# Side-chain swaps in a nanobody designed against a LysR family regulator

The target is a LysR family transcriptional regulator from Bacillota, possibly just one domain of it: MDTRDLRCFRLVYEEGSINKAAGELFITPQGLRRIIRKLEYEFQAVLFERTSTGTIPTEYGDYLYTHSRELLYHMENIK

The starting nanobody, numbered sequentially along its chain: QVKLEESGGGLVQAGGSLRLSCAASGSDFSKLVMGWFRQAPGKEREFVADISGRRRTTYYADSVKGRFTIYRDNYKNTVYLQMNSLKPEDTAVYYCNALDDATGTNYWGQGTQVTVSS

The two are predicted to dock like this:
């Protein structure tokens, strides 16, 4: 898992839509879904659920999102 | 390019309250994750709180939970930090932060001084 994968997850969380997030990242929706599945495998947890109105985070998705800002800040400062 | 301007800092006695404001310009504010960091003399800058744009998901550092509240007004392009029950250890320069997760870009304000006297 790297900072790019984490930001991709965060953007899906923020937009509530894989299609919108992929457009902003300039990658395909299929590529973005693959990044999300990679993170779900690494965390051994489901991060999002599909609904009729879009993509919503699971309890684990909310936890990861809220703790990820501090992680990003620290990872940026190690460099 | 996003520009951030903080206000609302000052001197307050322990137990008092302040509200910080941060006005943003130059980008779609609703897409930005807005937050506050602080830096006390001789210490590293540390996370205080943030709030996501559209979902308004909030998160707080343990040291400020229950005392500080972050909220945003997307029509005024402004994020606020309500600070209650202030302690001398809250004394720091408070920096507004905006994060664009699509690009990974962070924008920072110049900071506003908060001083809590005992």
């Amino acid at each position: 898992m790297d900072t790019r994968d984490l930001r991709c997850f965060r953007l899906v969380y923020e937009e509530g839509s894989i299609n919108k997030a992929a457009g902003e990242l300039f990658i395909t929706p299929q590529g973005l879904r693959r990044i999300i599945r990679k993170l779900e495998y690494e965390f051994q947890a489901v991060l999002f659920e599909r609904t009729s109105t879009g993509t919503i985070p699971t309890e684990y998705g909310d936890y990861l999102y809220t703790h990820s800002r501090e992680l990003l800040y620290h990872m940026e400062n190690i460099k | 390019q996003v520009k951030l301007e903080e206000s609302g800092g000052g001197l307050v006695q322990a137990g008092g309250s302040l509200r910080l404001s941060c006005a943003a310009s130059g980008s779609d504010f609703s897409k930005l994750v807005m937050g506050w960091f602080r830096q006390a003399p001789g210490k590293e800058r540390e996370f205080v709180a943030d709030i996501s744009g559209r979902r308004r998901t909030t998160y707080y550092a343990d040291s400020v939970k229950g005392r500080f509240t972050i909220y945003r007004d997307n029509y005024k392009n402004t994020v606020y930090l309500q600070m209650n029950s202030l302690k001398p250890e809250d004394t720091a320069v408070y920096y507004c932060n905006a994060l664009d997760d699509a690009t990974g870009t962070n924008y920072w304000g110049q900071g506003t001084q908060v001083t809590v006297s005992s």

All structures and binding effects described here are computed predictions, not measurements.

Trial 1. Leu99Asn with Ala102Gln, compared with the starting design as reference, is predicted to reduce affinity sharply. In the reference, these CDR3 residues lie against the target's Arg69 and Leu11, respectively. The variant cannot be placed reliably, so it has no contacts to read. Replacing nonpolar side chains with amides may spoil that packing, but either swap could be responsible.

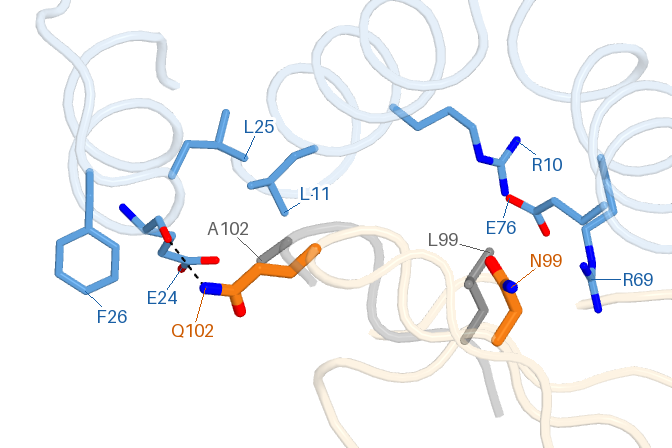
Leu99Asn and Ala102Gln near target Leu11, Arg69 and Glu76, with old side chains gray, new ones orange and target residues blue. Each close-up shows one of several predicted models, with close polar atoms joined by dashes; the text counts only contacts that most of the models share.

Trial 2. Judged against the reference, Asp101Leu confers essentially no change in predicted binding. The CDR3 aspartate forms a salt bridge with target Arg10 but sits near the like charge of Glu14. Leucine gives up both, packs against target Arg7, Arg10, Leu11 and Glu14, and hydrogen-bonds to Arg7 through its backbone. Added packing and relief from repulsion may offset the lost bridge. Asp101 stays.

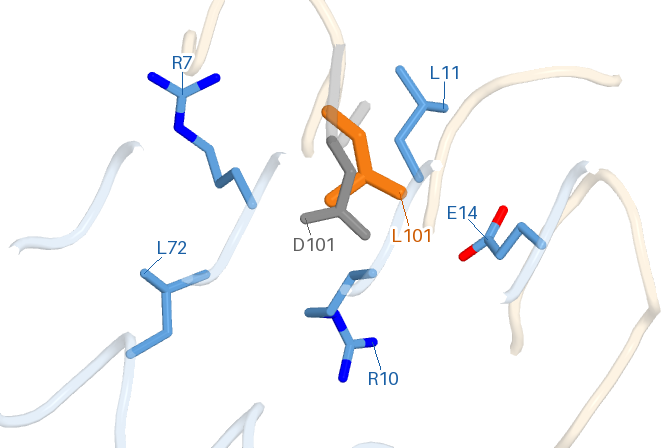
Asp101Leu beside target Arg7, Arg10, Leu11 and Glu14.

Trial 3. The calculation estimates that Val33Tyr with Thr57Trp diminishes binding. In CDR1, Val33 only grazes the target, whereas tyrosine reaches in against Arg10, Glu14 and Arg69. In CDR2, tryptophan keeps the threonine's packing on target Tyr13 and Tyr65 but loses its hydrogen bond to Tyr13. The binder's Ser52 and Arg55 also lose packing. Two large rings may be more than this surface accommodates, though their effects cannot be separated.

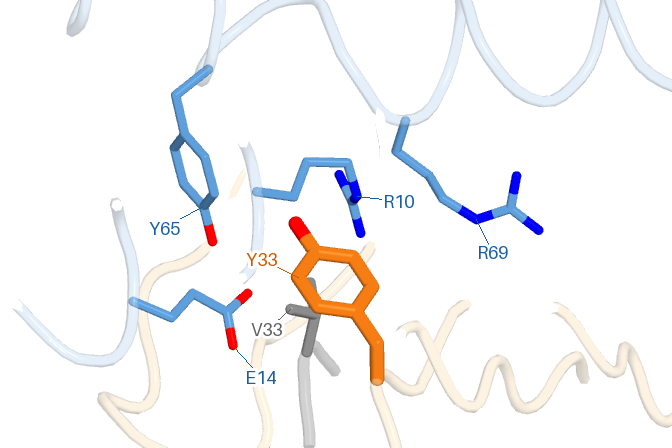
Val33Tyr among target Arg10, Glu14, Tyr65 and Arg69.

Trial 4. Asp100Ser leaves the binder's modelled hold on the target about as it was. Neither side chain at this CDR3 position makes a lasting contact with the target, which probably explains why removing the charge matters so little. The reference is unchanged.

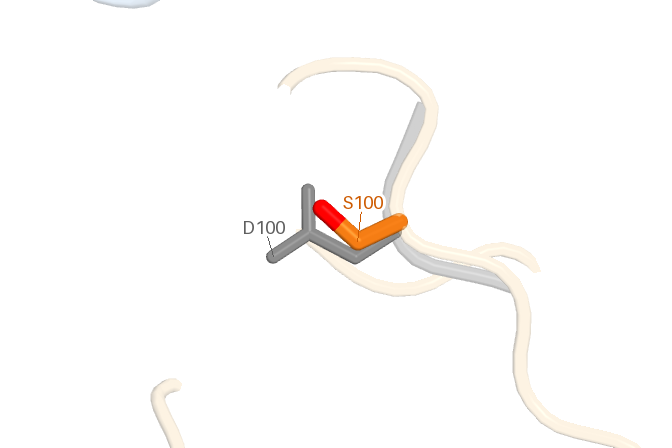
Asp100Ser, with no target residue close enough to draw.

Trial 5. Asp50Glu, compared with the reference, is predicted to reduce affinity. The CDR2 aspartate rests against target Arg69, and the longer glutamate keeps that contact while reaching Arg10 for a salt bridge. Meanwhile, the binder's Ser52 loses its packing on target Tyr65, and its Arg55 loses packing on Tyr13 and Pro57. The extra methylene may disturb the loop's fit by more than the new bridge repays.

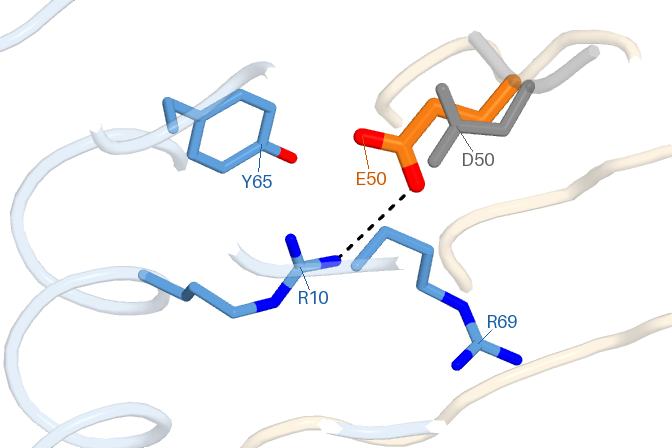
Asp50Glu with target Arg10, Tyr65 and Arg69.

Trial 6. Judged against the reference, Asn106Glu confers no appreciable change in computed binding. This CDR3 asparagine hydrogen-bonds to both Arg69 and Glu76 of the target. Glutamate makes a salt bridge with Arg69 alone. A neutral amide suits both of these oppositely charged neighbors and a carboxylate only one, so the exchange looks like an even trade. Asn106 is retained.

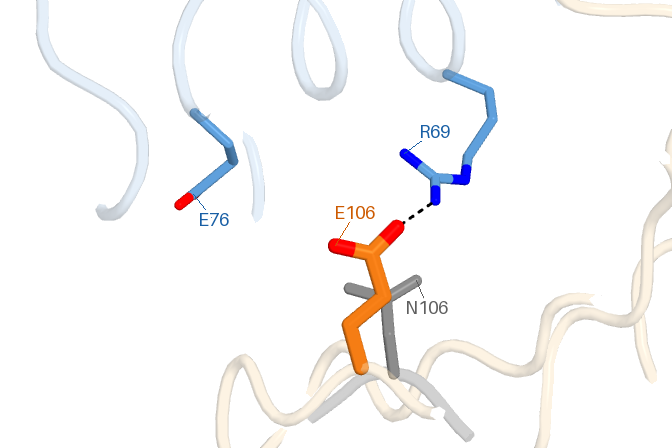
Asn106Glu near target Arg69 and Glu76.

Trial 7. The calculation estimates that Ala102Leu with Asn106Thr diminishes binding. Leucine extends the alanine's contact with target Leu11 to Glu24 and Leu25. The shorter threonine, however, loses both of the asparagine's hydrogen bonds and only brushes target Glu76. Those lost bonds are a plausible cause, although the added bulk at binder position 102 could also contribute.

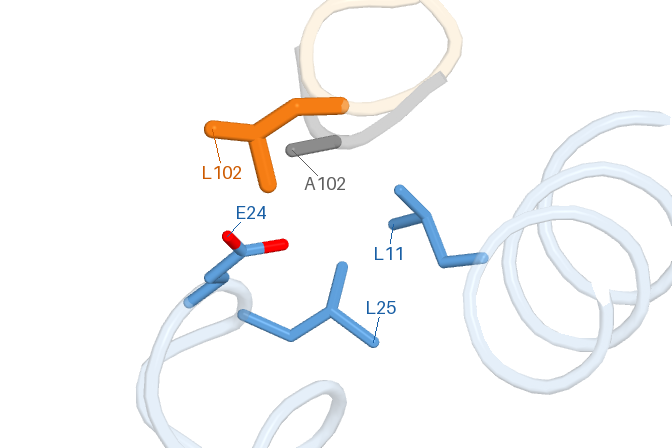
Ala102Leu against target Leu11, Glu24 and Leu25.

Trial 8. Arg55Tyr with Asn97Gly leaves the predicted hold on the target far looser than that of the reference. Arg55, in CDR2, normally lies against target Tyr13 and Pro57, while Asn97, in CDR3, hydrogen-bonds to Arg69. No trustworthy binding arrangement emerges for the variant. Glycine removes the amide and may make the base of CDR3 more flexible, but the tyrosine may share the blame.

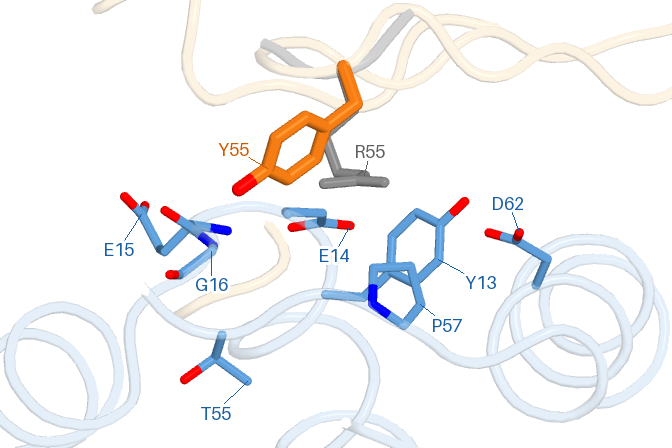
Arg55Tyr, laid onto the earlier design's pose, near target Tyr13, Glu14, Glu15 and Pro57.

Trial 9. Lys31Arg, compared with the reference, is predicted to leave affinity roughly the same. The CDR1 lysine has no persistent partner, and arginine only skims the target's Glu14, Glu15 and Glu24. The charge suits this acidic patch, but the contact seems too fleeting to help, and the swap is not kept.

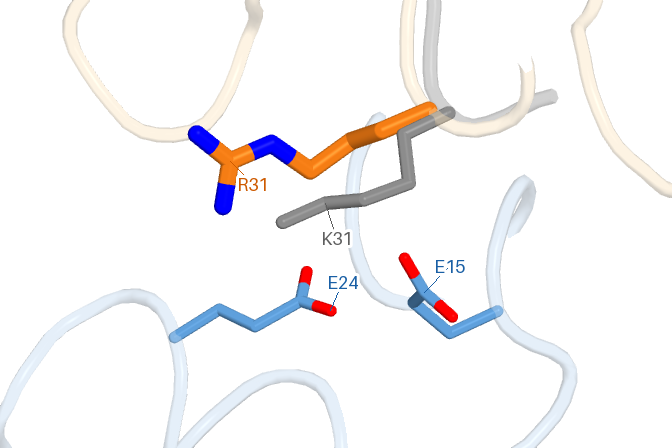
Lys31Arg near target Glu15 and Glu24.

Trial 10. Judged against the reference, Arg55Tyr with Thr57Val confers diminished binding in the model. Tyrosine makes only glancing contact with target Tyr13 through Gly16, in place of the arginine's packing on Tyr13 and Pro57. Valine, which lacks the threonine's hydroxyl, keeps target Tyr65 but neither packs against nor hydrogen-bonds to Tyr13. Both swaps thus retreat from the same ring, which may explain the loss.

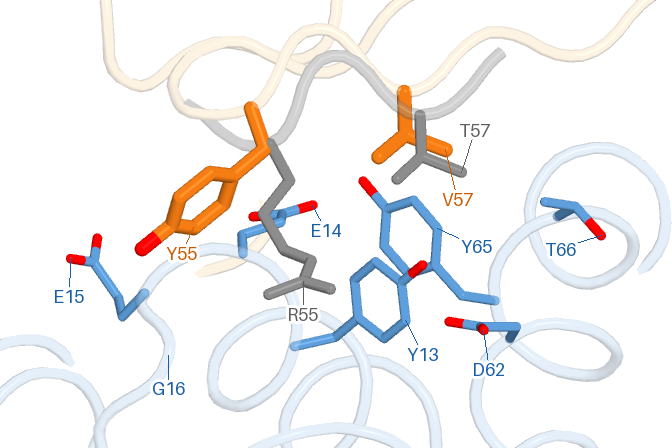
Arg55Tyr and Thr57Val around target Tyr13, Glu14, Glu15 and Tyr65.

Trial 11. The calculation estimates that Tyr59Gln boosts binding. The CDR2 tyrosine packs against target Thr66 and His67 and hydrogen-bonds to the histidine. Glutamine instead lies against Tyr65 and Thr66 and hydrogen-bonds to the Tyr65 backbone. A slimmer polar side chain may sit more comfortably on this helix. The gain comes even though the binder's Thr57 loses its hydrogen bond to target Tyr13 and its Ser52 leaves Tyr65, so neither contact seems essential. This variant becomes the reference.

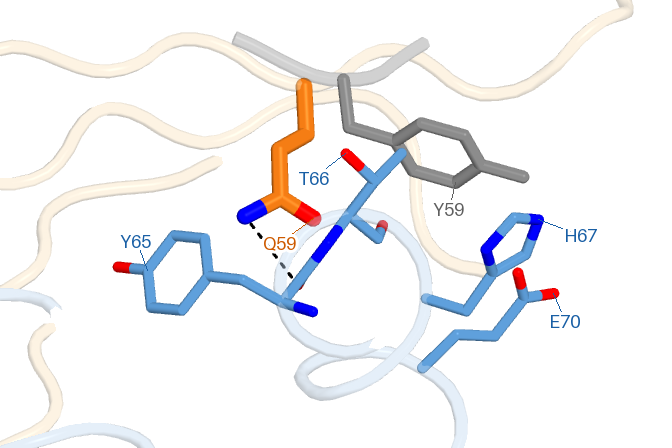
Tyr59Gln alongside target Tyr65, Thr66 and His67.

Trial 12. Leu99Tyr with Thr103Ser leaves the predicted hold on the target tighter. Leucine packs only against target Arg69, whereas tyrosine adds Arg7 and Leu72 and hydrogen-bonds to Glu76. Its ring offers a broad face for packing, and its hydroxyl suits the carboxylate. Threonine and serine at CDR3 position 103 both just graze target Arg7. The contacts point to the tyrosine, but the swaps are not tested apart, and both pass into the new reference.

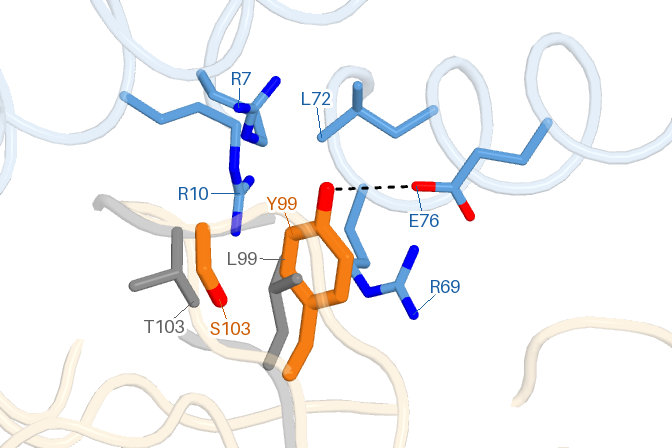
Leu99Tyr and Thr103Ser with target Arg7, Arg69, Leu72 and Glu76.

Trial 13. Val33Ile, compared with the reference, is predicted to reduce affinity. Valine lightly touches target Arg10 and Glu14, and isoleucine adds only an equally faint contact with Tyr65. The contacts do not explain the loss, though the tyrosine in trial 3 also hints that extra bulk is unwelcome here.

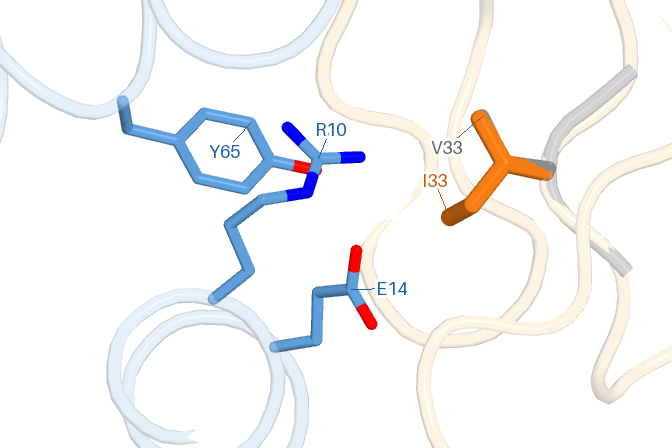
Val33Ile near target Arg10, Glu14 and Tyr65.

Trial 14. Judged against the reference, Gln59Ser confers improved predicted binding. In the current reference, the glutamine packs against target Tyr65 and Thr66, with its hydrogen bond now going to Thr66. Serine keeps only the packing on Thr66, while the binder's Thr57 regains packing on target Tyr13. A smaller residue may let CDR2 settle better, even at the cost of a hydrogen bond. The design with Ser59 takes over as the reference.

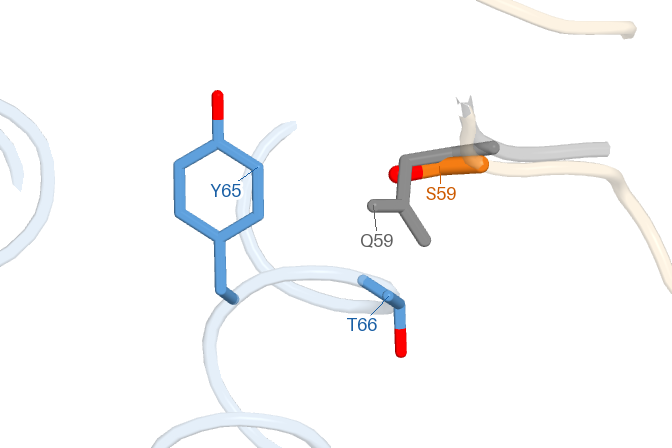
Gln59Ser next to target Tyr65 and Thr66.

Trial 15. The calculation estimates that Arg54Phe does not appreciably change binding. This CDR2 arginine lies against target Glu14 and Glu15 and forms a salt bridge with Glu15, while phenylalanine merely brushes Glu14. The bridge appears to be worth little, perhaps because water competes well for these charges. Arg54 stays.

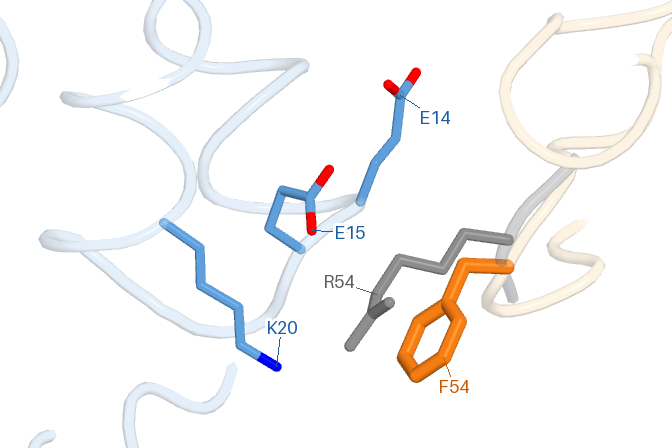
Arg54Phe near target Glu14, Glu15 and Lys20.

Trial 16. Asn97Arg leaves the modelled hold on the target much looser. The asparagine's hydrogen bond to target Arg69 disappears, and arginine finds no stable partner. The framework's Arg45 and Phe47 also lose their packing on target Tyr73 and Glu70, respectively. New salt bridges from the binder's Lys31 to target Glu24 and from its Asp50 to Arg69 do not compensate. A long, positive side chain probably suits the space beside Arg69 poorly in both size and charge.

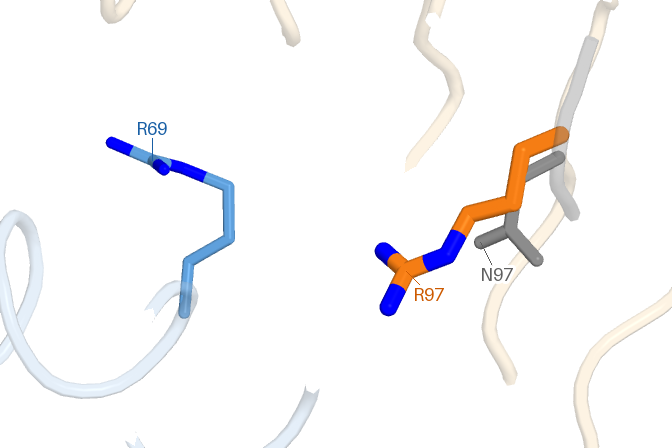
Asn97Arg beside target Arg69.

Trial 17. Ser59His, compared with the reference, is predicted to reduce affinity. Histidine keeps the contact with target Thr66 and adds a hydrogen bond to its backbone. However, the binder's Thr57 comes off target Tyr13, and its Phe47 comes off Arg69. Since serine beats glutamine and glutamine beats tyrosine, small size seems to matter more here than hydrogen bonding.

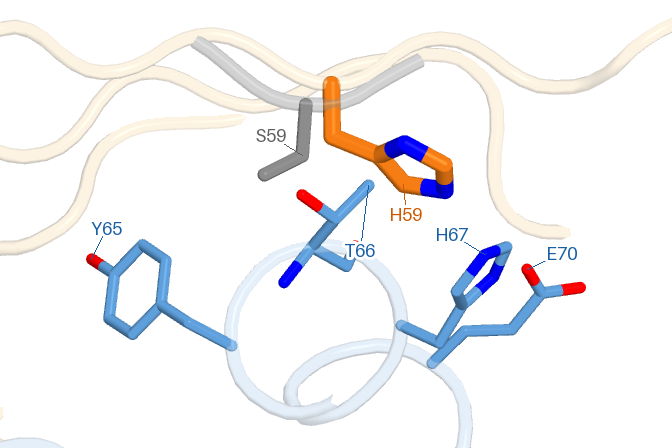
Ser59His along target Tyr65, Thr66, His67 and Glu70.

Trial 18. Judged against the reference, Arg55Asn with Asn97Thr confers greatly diminished binding in the prediction. The swaps replace an arginine that packs against target Tyr13 and Glu14 and the amide that hydrogen-bonds to Arg69, and the complex can no longer be modelled with confidence. The two effects are entangled, but every variant lacking Asn97 fares far worse, including the single swap in trial 16.

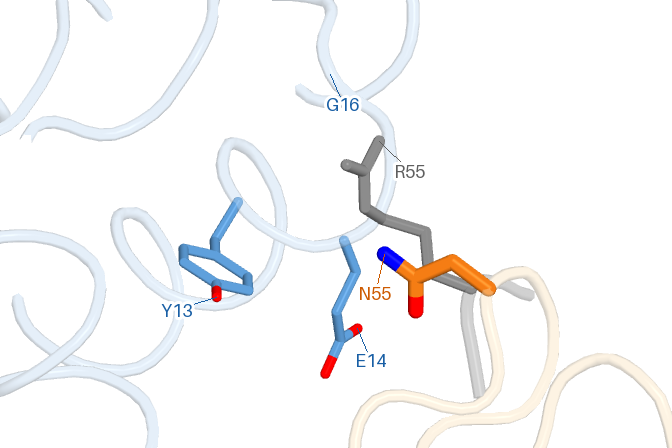
Arg55Asn, laid onto the earlier design's pose, near target Tyr13, Glu14 and Gly16.

Trial 19. The calculation estimates that Tyr99Leu with Asp101Arg greatly diminishes binding. Leucine keeps only target Arg69, giving up Arg7, Leu72 and the hydrogen bond to Glu76. Arginine forms salt bridges with target Glu14, Glu15 and Glu24, but loses the aspartate's bridge to Arg10. The backbone hydrogen bonds from binder positions 101 and 102 to target Arg7 also vanish. The new bridges apparently cannot replace this anchoring of CDR3, though neither swap can be blamed alone.

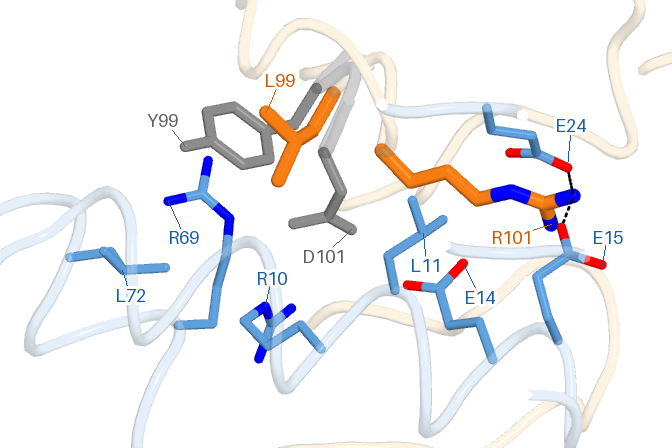
Tyr99Leu and Asp101Arg among target Arg10, Glu14, Glu15, Glu24, Arg69 and Leu72.

The best design overall comes from trial 14 and carries Tyr59Ser, Leu99Tyr and Thr103Ser. It is predicted to bind far better than the starting nanobody, with a confidently modelled interface.

Its sequence is: QVKLEESGGGLVQAGGSLRLSCAASGSDFSKLVMGWFRQAPGKEREFVADISGRRRTTSYADSVKGRFTIYRDNYKNTVYLQMNSLKPEDTAVYYCNAYDDASGTNYWGQGTQVTVSS

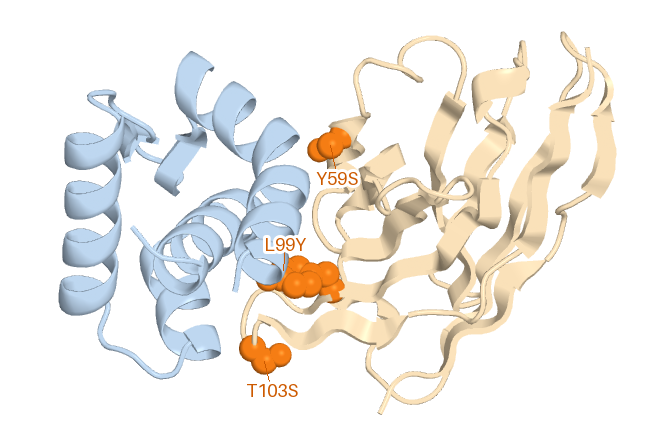
The final complex, with the target pale blue, the binder pale orange and the side chains that differ from the start as orange spheres.

Against this target, the predictions favor a binder built around the target's Arg69. The binder's Phe37, Phe47, Asp50 and Tyr99 pack against it, Asn97 and Asn106 hydrogen-bond to it, and the framework's Phe37, Arg45 and Trp108 cover nearby target Tyr73. Binder position 97 does best with its compact, neutral amide. Position 99 appears to favor an aromatic ring with a hydroxyl, reaching target Arg7, Leu72 and Glu76. Position 106 accepts asparagine or glutamate, both able to engage Arg69, and position 101 accepts aspartate or leucine beside target Arg10 and Leu11.

In CDR2, the predictions favor a small residue such as serine at position 59, against target Thr66. They also favor keeping Arg55 and Thr57 against target Tyr13 and keeping Ala102 in CDR3, although these are only swapped in pairs. Binder positions 31, 54 and 100 tolerate the swaps tried. The changes to avoid are extra bulk at binder positions 33, 50 and 59, replacing Asn97, and trading established packing for new salt bridges.